The target is a DUF402 domain-containing protein from Bacillales.

Target sequence: MKQKHADRPNWGRILIKRYFQEYISNDEYEGYISYLLLDKVKETLTVKYDTDEICIVDDGFSWMMFFPKNKLYSLTLMINQDYKVLQWYFDIIKSMELTNEGIPLINDMYLDYVVLPNGKLIVKDEEELKNARIDEIISDEEFKIALHEGMKLKKNITEHRNELINNIDKYIEGLKKYREG

Starting binder sequence: MQLTLIMVRPPDSDKYRVRFEFPPDDDDDPREIKATLEDDDAEEFRAAERKYLRIAKRIAEELEEQ

All structures and binding effects described here come from computational prediction, not from measurement.

Mutant 1 changes the binder's R to H at position 19, in strand 2, and E to Q at position 49, in the helix. The starting design has no reliable placement on the target, so neither old residue has contacts to assign. The pair likely makes a far tighter binder, and becomes the running best. Q49 hydrogen-bonds to target R18 and the Y178 backbone and lies against F20, while H19 makes no lasting contact. An amide can both donate and accept hydrogen bonds, which may suit this pocket, though the two mutations are not tested apart.

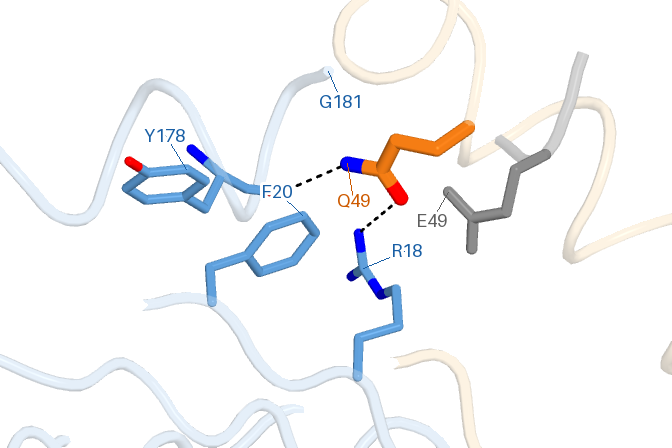
E to Q at position 49 with target R18, F20, Y178 and G181; in close-ups the old side chain is gray, the new one orange and target residues blue. Throughout, dashed lines are the polar contacts of just the one model drawn; the description keeps to bonds found in a majority of the models.

Mutant 2 has M to F at position 7, H to K at position 19 and D to E at position 29. M7, in strand 1, pairs its backbone with target Y19 and touches F20; H19 and loop residue D29 have no steady partner. Binding is expected to increase, and all three mutations carry forward. F7 keeps the methionine's contacts, K19 forms a salt bridge with target E101, and E29 stays free. Binder P10 also reaches E101, and Q49 adds a backbone hydrogen bond with target G181. The salt bridge and the aromatic pairing are both plausible contributors.

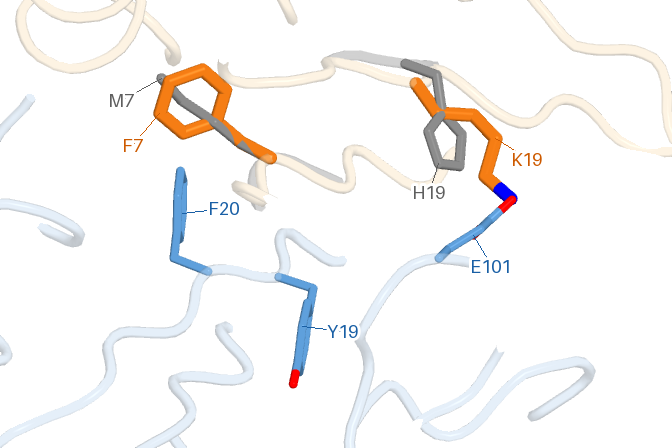
M to F at position 7 and H to K at position 19, with target Y19, F20 and E101.

Mutant 3 has K to E at position 19 and R to H at position 46. K19 holds the salt bridge, and helix residue R46 rests against target K177 and Y178, hydrogen-bonding to the K177 backbone. The predicted effect is strongly unfavorable, and the running best stands. No dependable pose remains. Glutamate may repel target E101, and histidine may lack arginine's reach.

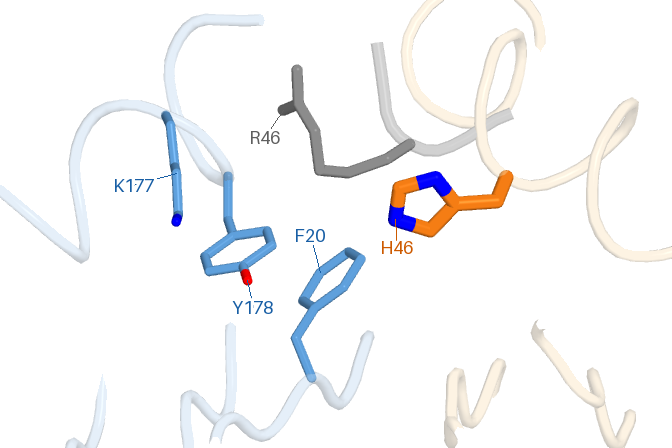
R to H at position 46, with target F20, K177 and Y178.

Mutant 4 has I to V at position 6 and R to M at position 50. I6 touches target Y19. R50 lies along target R18, E180 and G181, hydrogen-bonding to the backbone from R179 to G181. For binding, the pair is predicted to be highly detrimental, and the placement becomes uncertain. Methionine would remove a like charge near R18, but it also gives up arginine's side-chain hydrogen bonds, and valine offers Y19 less surface.

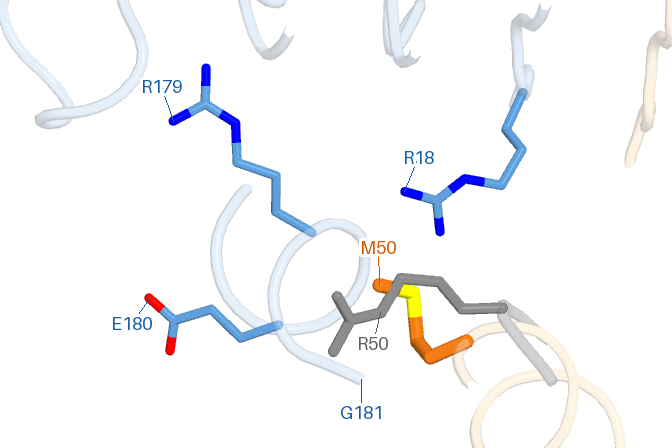
R to M at position 50, with target R18, R179, E180 and G181.

Mutant 5 has D to E at position 26, in a loop, and F to Y at position 45, in the helix. Neither old residue touches the target consistently. The mutations likely make the binder far looser, with no settled pose. Interface contacts do not explain this; an effect on the binder's own fold is possible.

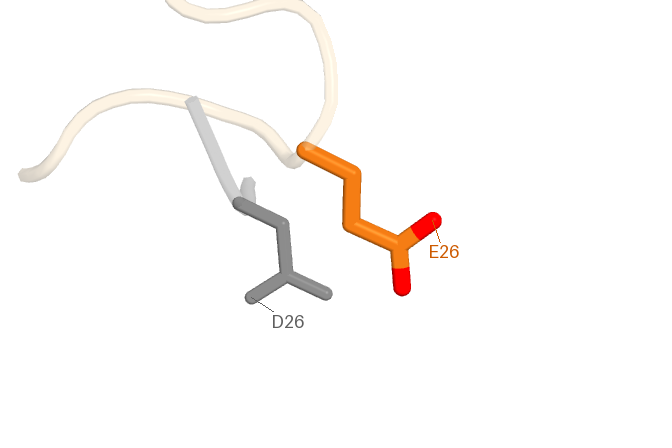
D to E at position 26, with no target residue close enough to draw.

Mutant 6 has D to S at position 26 and Q to S at position 49. D26 is off the interface, while Q49 links target R18, F20, Y178 and G181. Binding is expected to fall sharply, and the complex is no longer well defined. Serine is probably too short to span these partners, although position 26 may contribute.

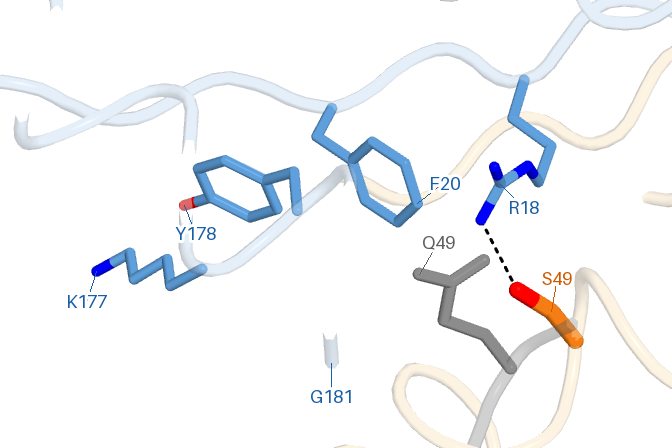
Q to S at position 49, with target R18, F20, K177, Y178 and G181.

Mutant 7 has Q to R at position 2 and A to I at position 60. Q2, just before strand 1, hydrogen-bonds to the backbone of target W11 and I14 and touches L15; helix residue A60 has no regular contact. The predicted effect is favorable, and this becomes the running best. R2 trades those hydrogen bonds for packing against G12, I14 and L15, I60 stays off the target, and binder P10 loosens its contact with E101. Arginine's long chain may cover this patch better, or isoleucine may firm up the binder's fold.

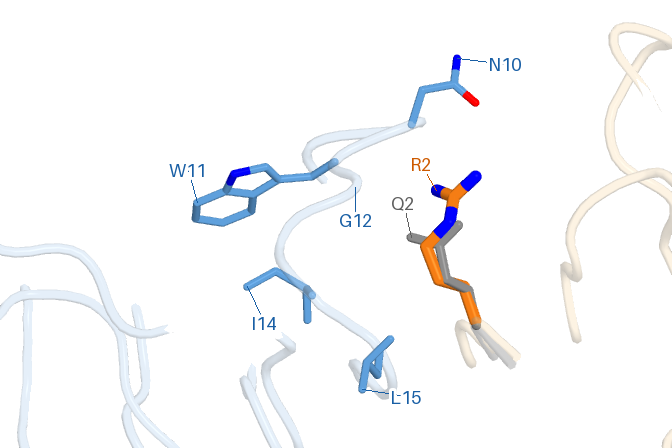
Q to R at position 2, with target N10, W11, G12, I14 and L15.

Mutant 8 has D to E at position 26, away from the target, and Q to R at position 49, where glutamine hydrogen-bonds to target R18 and the Y178 and G181 backbone. The pair is predicted to be very harmful to binding, and the running best is kept. No trustworthy pose emerges. Arginine would put bulk and positive charge beside R18, but E26 also appears in mutant 5, so the cause is ambiguous.

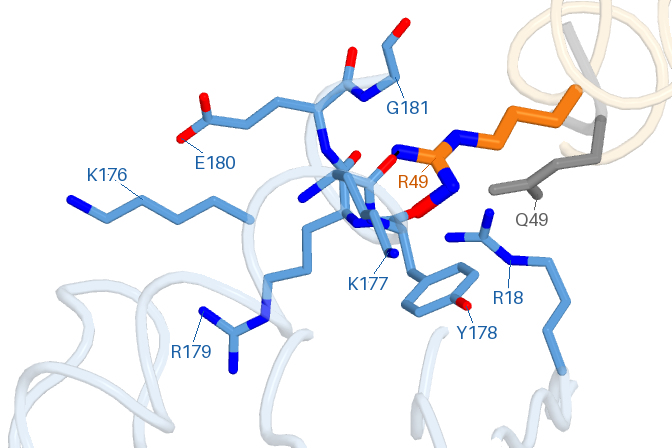
Q to R at position 49, with target R18 and the stretch from K176 to G181.

Mutant 9 has L to F at position 5, I to L at position 6 and L to E at position 53. L5 pairs its backbone with target K17 and Y19, and I6 touches Y19. L5 and helix residue L53 both press against target R18. These mutations likely give a much looser binder, and its position is unresolved. Although glutamate could attract R18, it removes nonpolar cover, and the reshaped side chains at 5 and 6 may fit poorly.

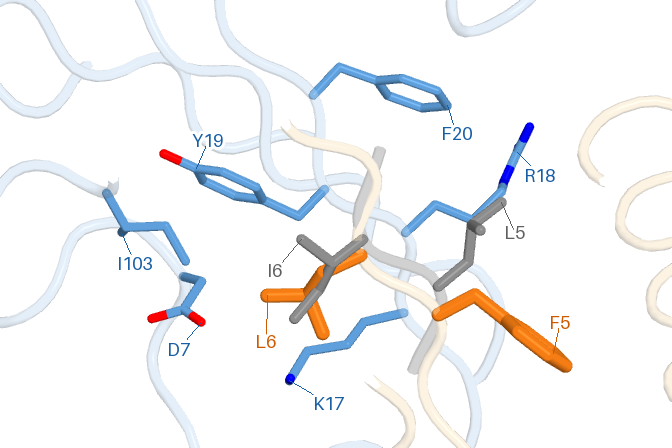
L to F at position 5 and I to L at position 6, with target K17, R18, Y19 and F20 among the residues drawn.

Mutant 10 has T to E at position 4 and D to E at position 26. T4 lies against target K17 and hydrogen-bonds to it; D26 has no target partner. Binding is expected to drop steeply, and no clear pose supports a new salt bridge to K17. Threonine's branched, strand-favoring shape may matter more than charge, though E26 again clouds the reading.

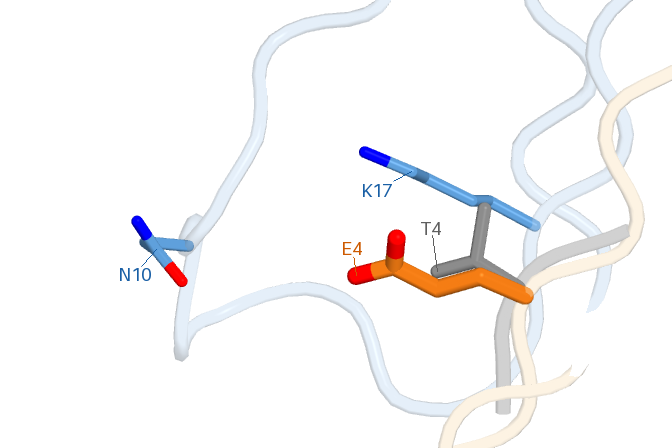
T to E at position 4, with target N10 and K17.

Mutant 11 has V to T at position 8, L to I at position 37 and Q to R at position 49. V8 touches target Y19 and Q21, loop residue L37 is off the interface, and Q49 sits between target R18 and Y178. The modelled effect on binding is strongly unfavorable, with no firm placement. This time R49 comes without E26, which adds suspicion to the arginine, but a hydroxyl at position 8 could also weaken packing.

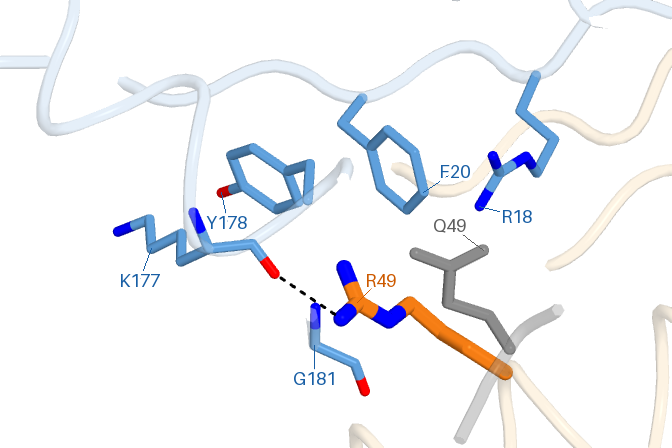
Q to R at position 49, with target R18, F20, K177, Y178 and G181.

Mutant 12 has L to V at position 3 and T to E at position 4. L3 pairs its backbone with target L15 and K17, and T4 hydrogen-bonds to K17. The pair is predicted to damage binding severely, leaving the pose in doubt. Valine can make the same backbone bonds, so the cause may be side-chain fit or the loss of threonine.

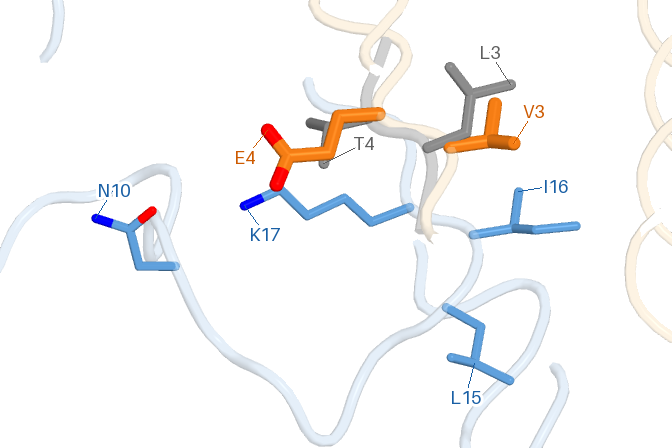
L to V at position 3 and T to E at position 4, with target N10, L15, I16 and K17.

Mutant 13 has R to K at position 2, F to N at position 7 and Q to S at position 49. R2 covers target G12, I14 and L15, while F7 and Q49 both touch target F20, alongside their hydrogen bonds. The result is likely a far looser binder, and it cannot be placed reliably. Lysine keeps the charge, but two smaller polar residues probably leave F20 poorly covered.

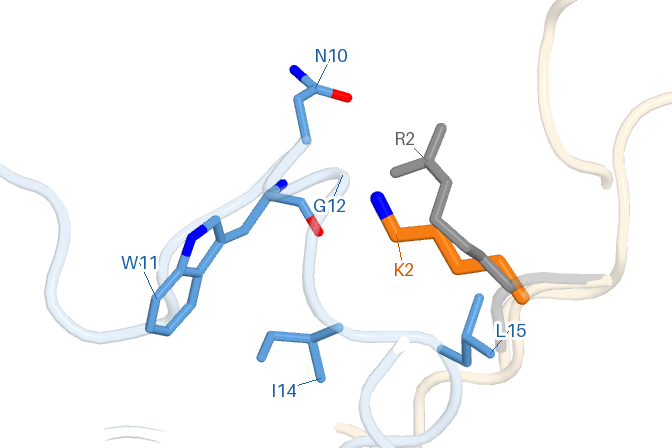
R to K at position 2, with target N10, W11, G12, I14 and L15.

Mutant 14 has F to P at position 7 and A to E at position 47. F7 pairs with target Y19 and touches F20, and helix residue A47 only grazes target G181. Binding is expected to decrease greatly, and no convincing pose is found. Proline lacks a backbone NH and distorts strands, so it probably disrupts the pairing; the share of E47 is unknown.

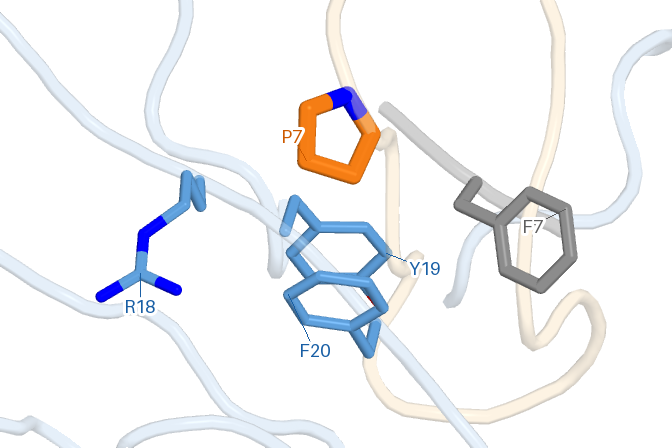
F to P at position 7, laid onto the earlier design's pose, with target R18, Y19 and F20.

Mutant 15 has I to T at position 6, which touches target Y19, and Q to R at position 49, which bridges target R18 and Y178. The computed effect is highly unfavorable for binding, and the interface is undefined. Threonine keeps the branching but loses nonpolar surface, and arginine may again crowd R18.

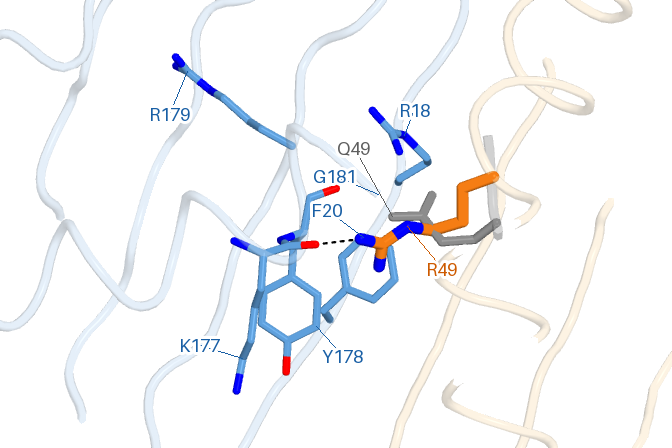
Q to R at position 49, with target R18, F20, K177, Y178, R179 and G181.

Mutant 16 has P to D at position 10 and Q to R at position 49. Loop residue P10 brushes target N100 and E101, and Q49 holds its hydrogen bonds to target R18, Y178 and G181. For binding, this is predicted to be very detrimental, again without a secure pose. Aspartate may repel E101, but the same outcome in four different mutants with R49 suggests that arginine fits badly.

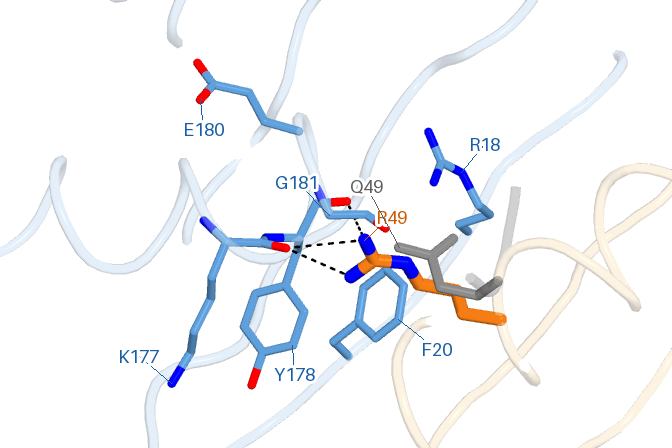
Q to R at position 49, with target R18, F20, K177, Y178, E180 and G181.

Mutant 17 has L to V at position 3 and R to Q at position 9. L3 pairs with target L15 and K17, and loop residue R9 has no persistent contact. The mutations likely loosen binding greatly, and the placement is unreliable. Valine is shared with mutant 12, hinting that leucine's shape matters, though the contacts alone do not show why.

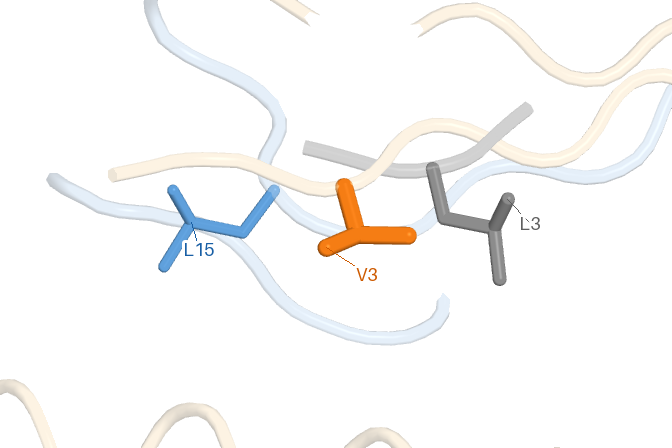
L to V at position 3, with target L15.

The best design overall is mutant 7, which carries R2, F7, K19, E29, Q49 and I60. It has a well-defined modelled interface and is predicted to bind far better than the start.

Final binder sequence: MRLTLIFVRPPDSDKYRVKFEFPPDDDDEPREIKATLEDDDAEEFRAAQRKYLRIAKRIIEELEEQ

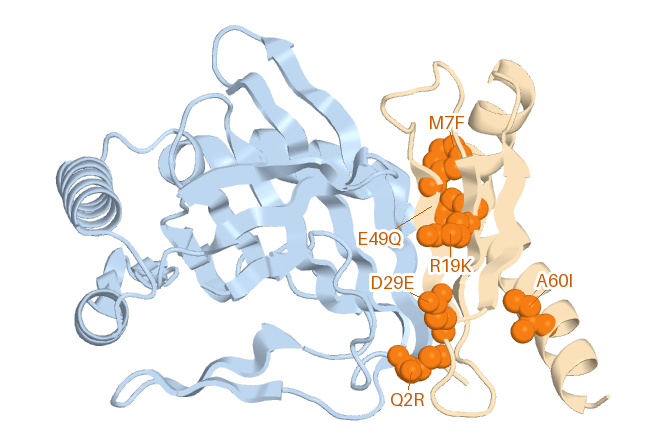
The final complex, with the target pale blue, the binder pale orange and side chains that differ from the start as orange spheres.

The predictions favor a binder that lays a strand along target L15 to Q21, with backbone pairing from positions 3, 5 and 7. That strand does best with leucines at 3 and 5, a threonine at 4 for target K17, branched nonpolar residues at 6 and 8 for Y19, and a large nonpolar residue at 7 for F20. On either side, the favored design has a long arginine at 2 over target G12 to L15 and a lysine at 19 facing target E101.

The helix supplies the rest. Position 49 favors a neutral amide that can link target R18 to the Y178 backbone, with arginines at 46 and 50 against the target's C-terminal end, L53 against R18 and K57 against I16.

The predictions argue against proline or small polar replacements in the strand, acidic residues near target E101, and arginine or serine at 49. Even mild substitutions away from the interface can accompany large predicted losses. Because every mutant combines mutations, each preference for a single position remains an inference.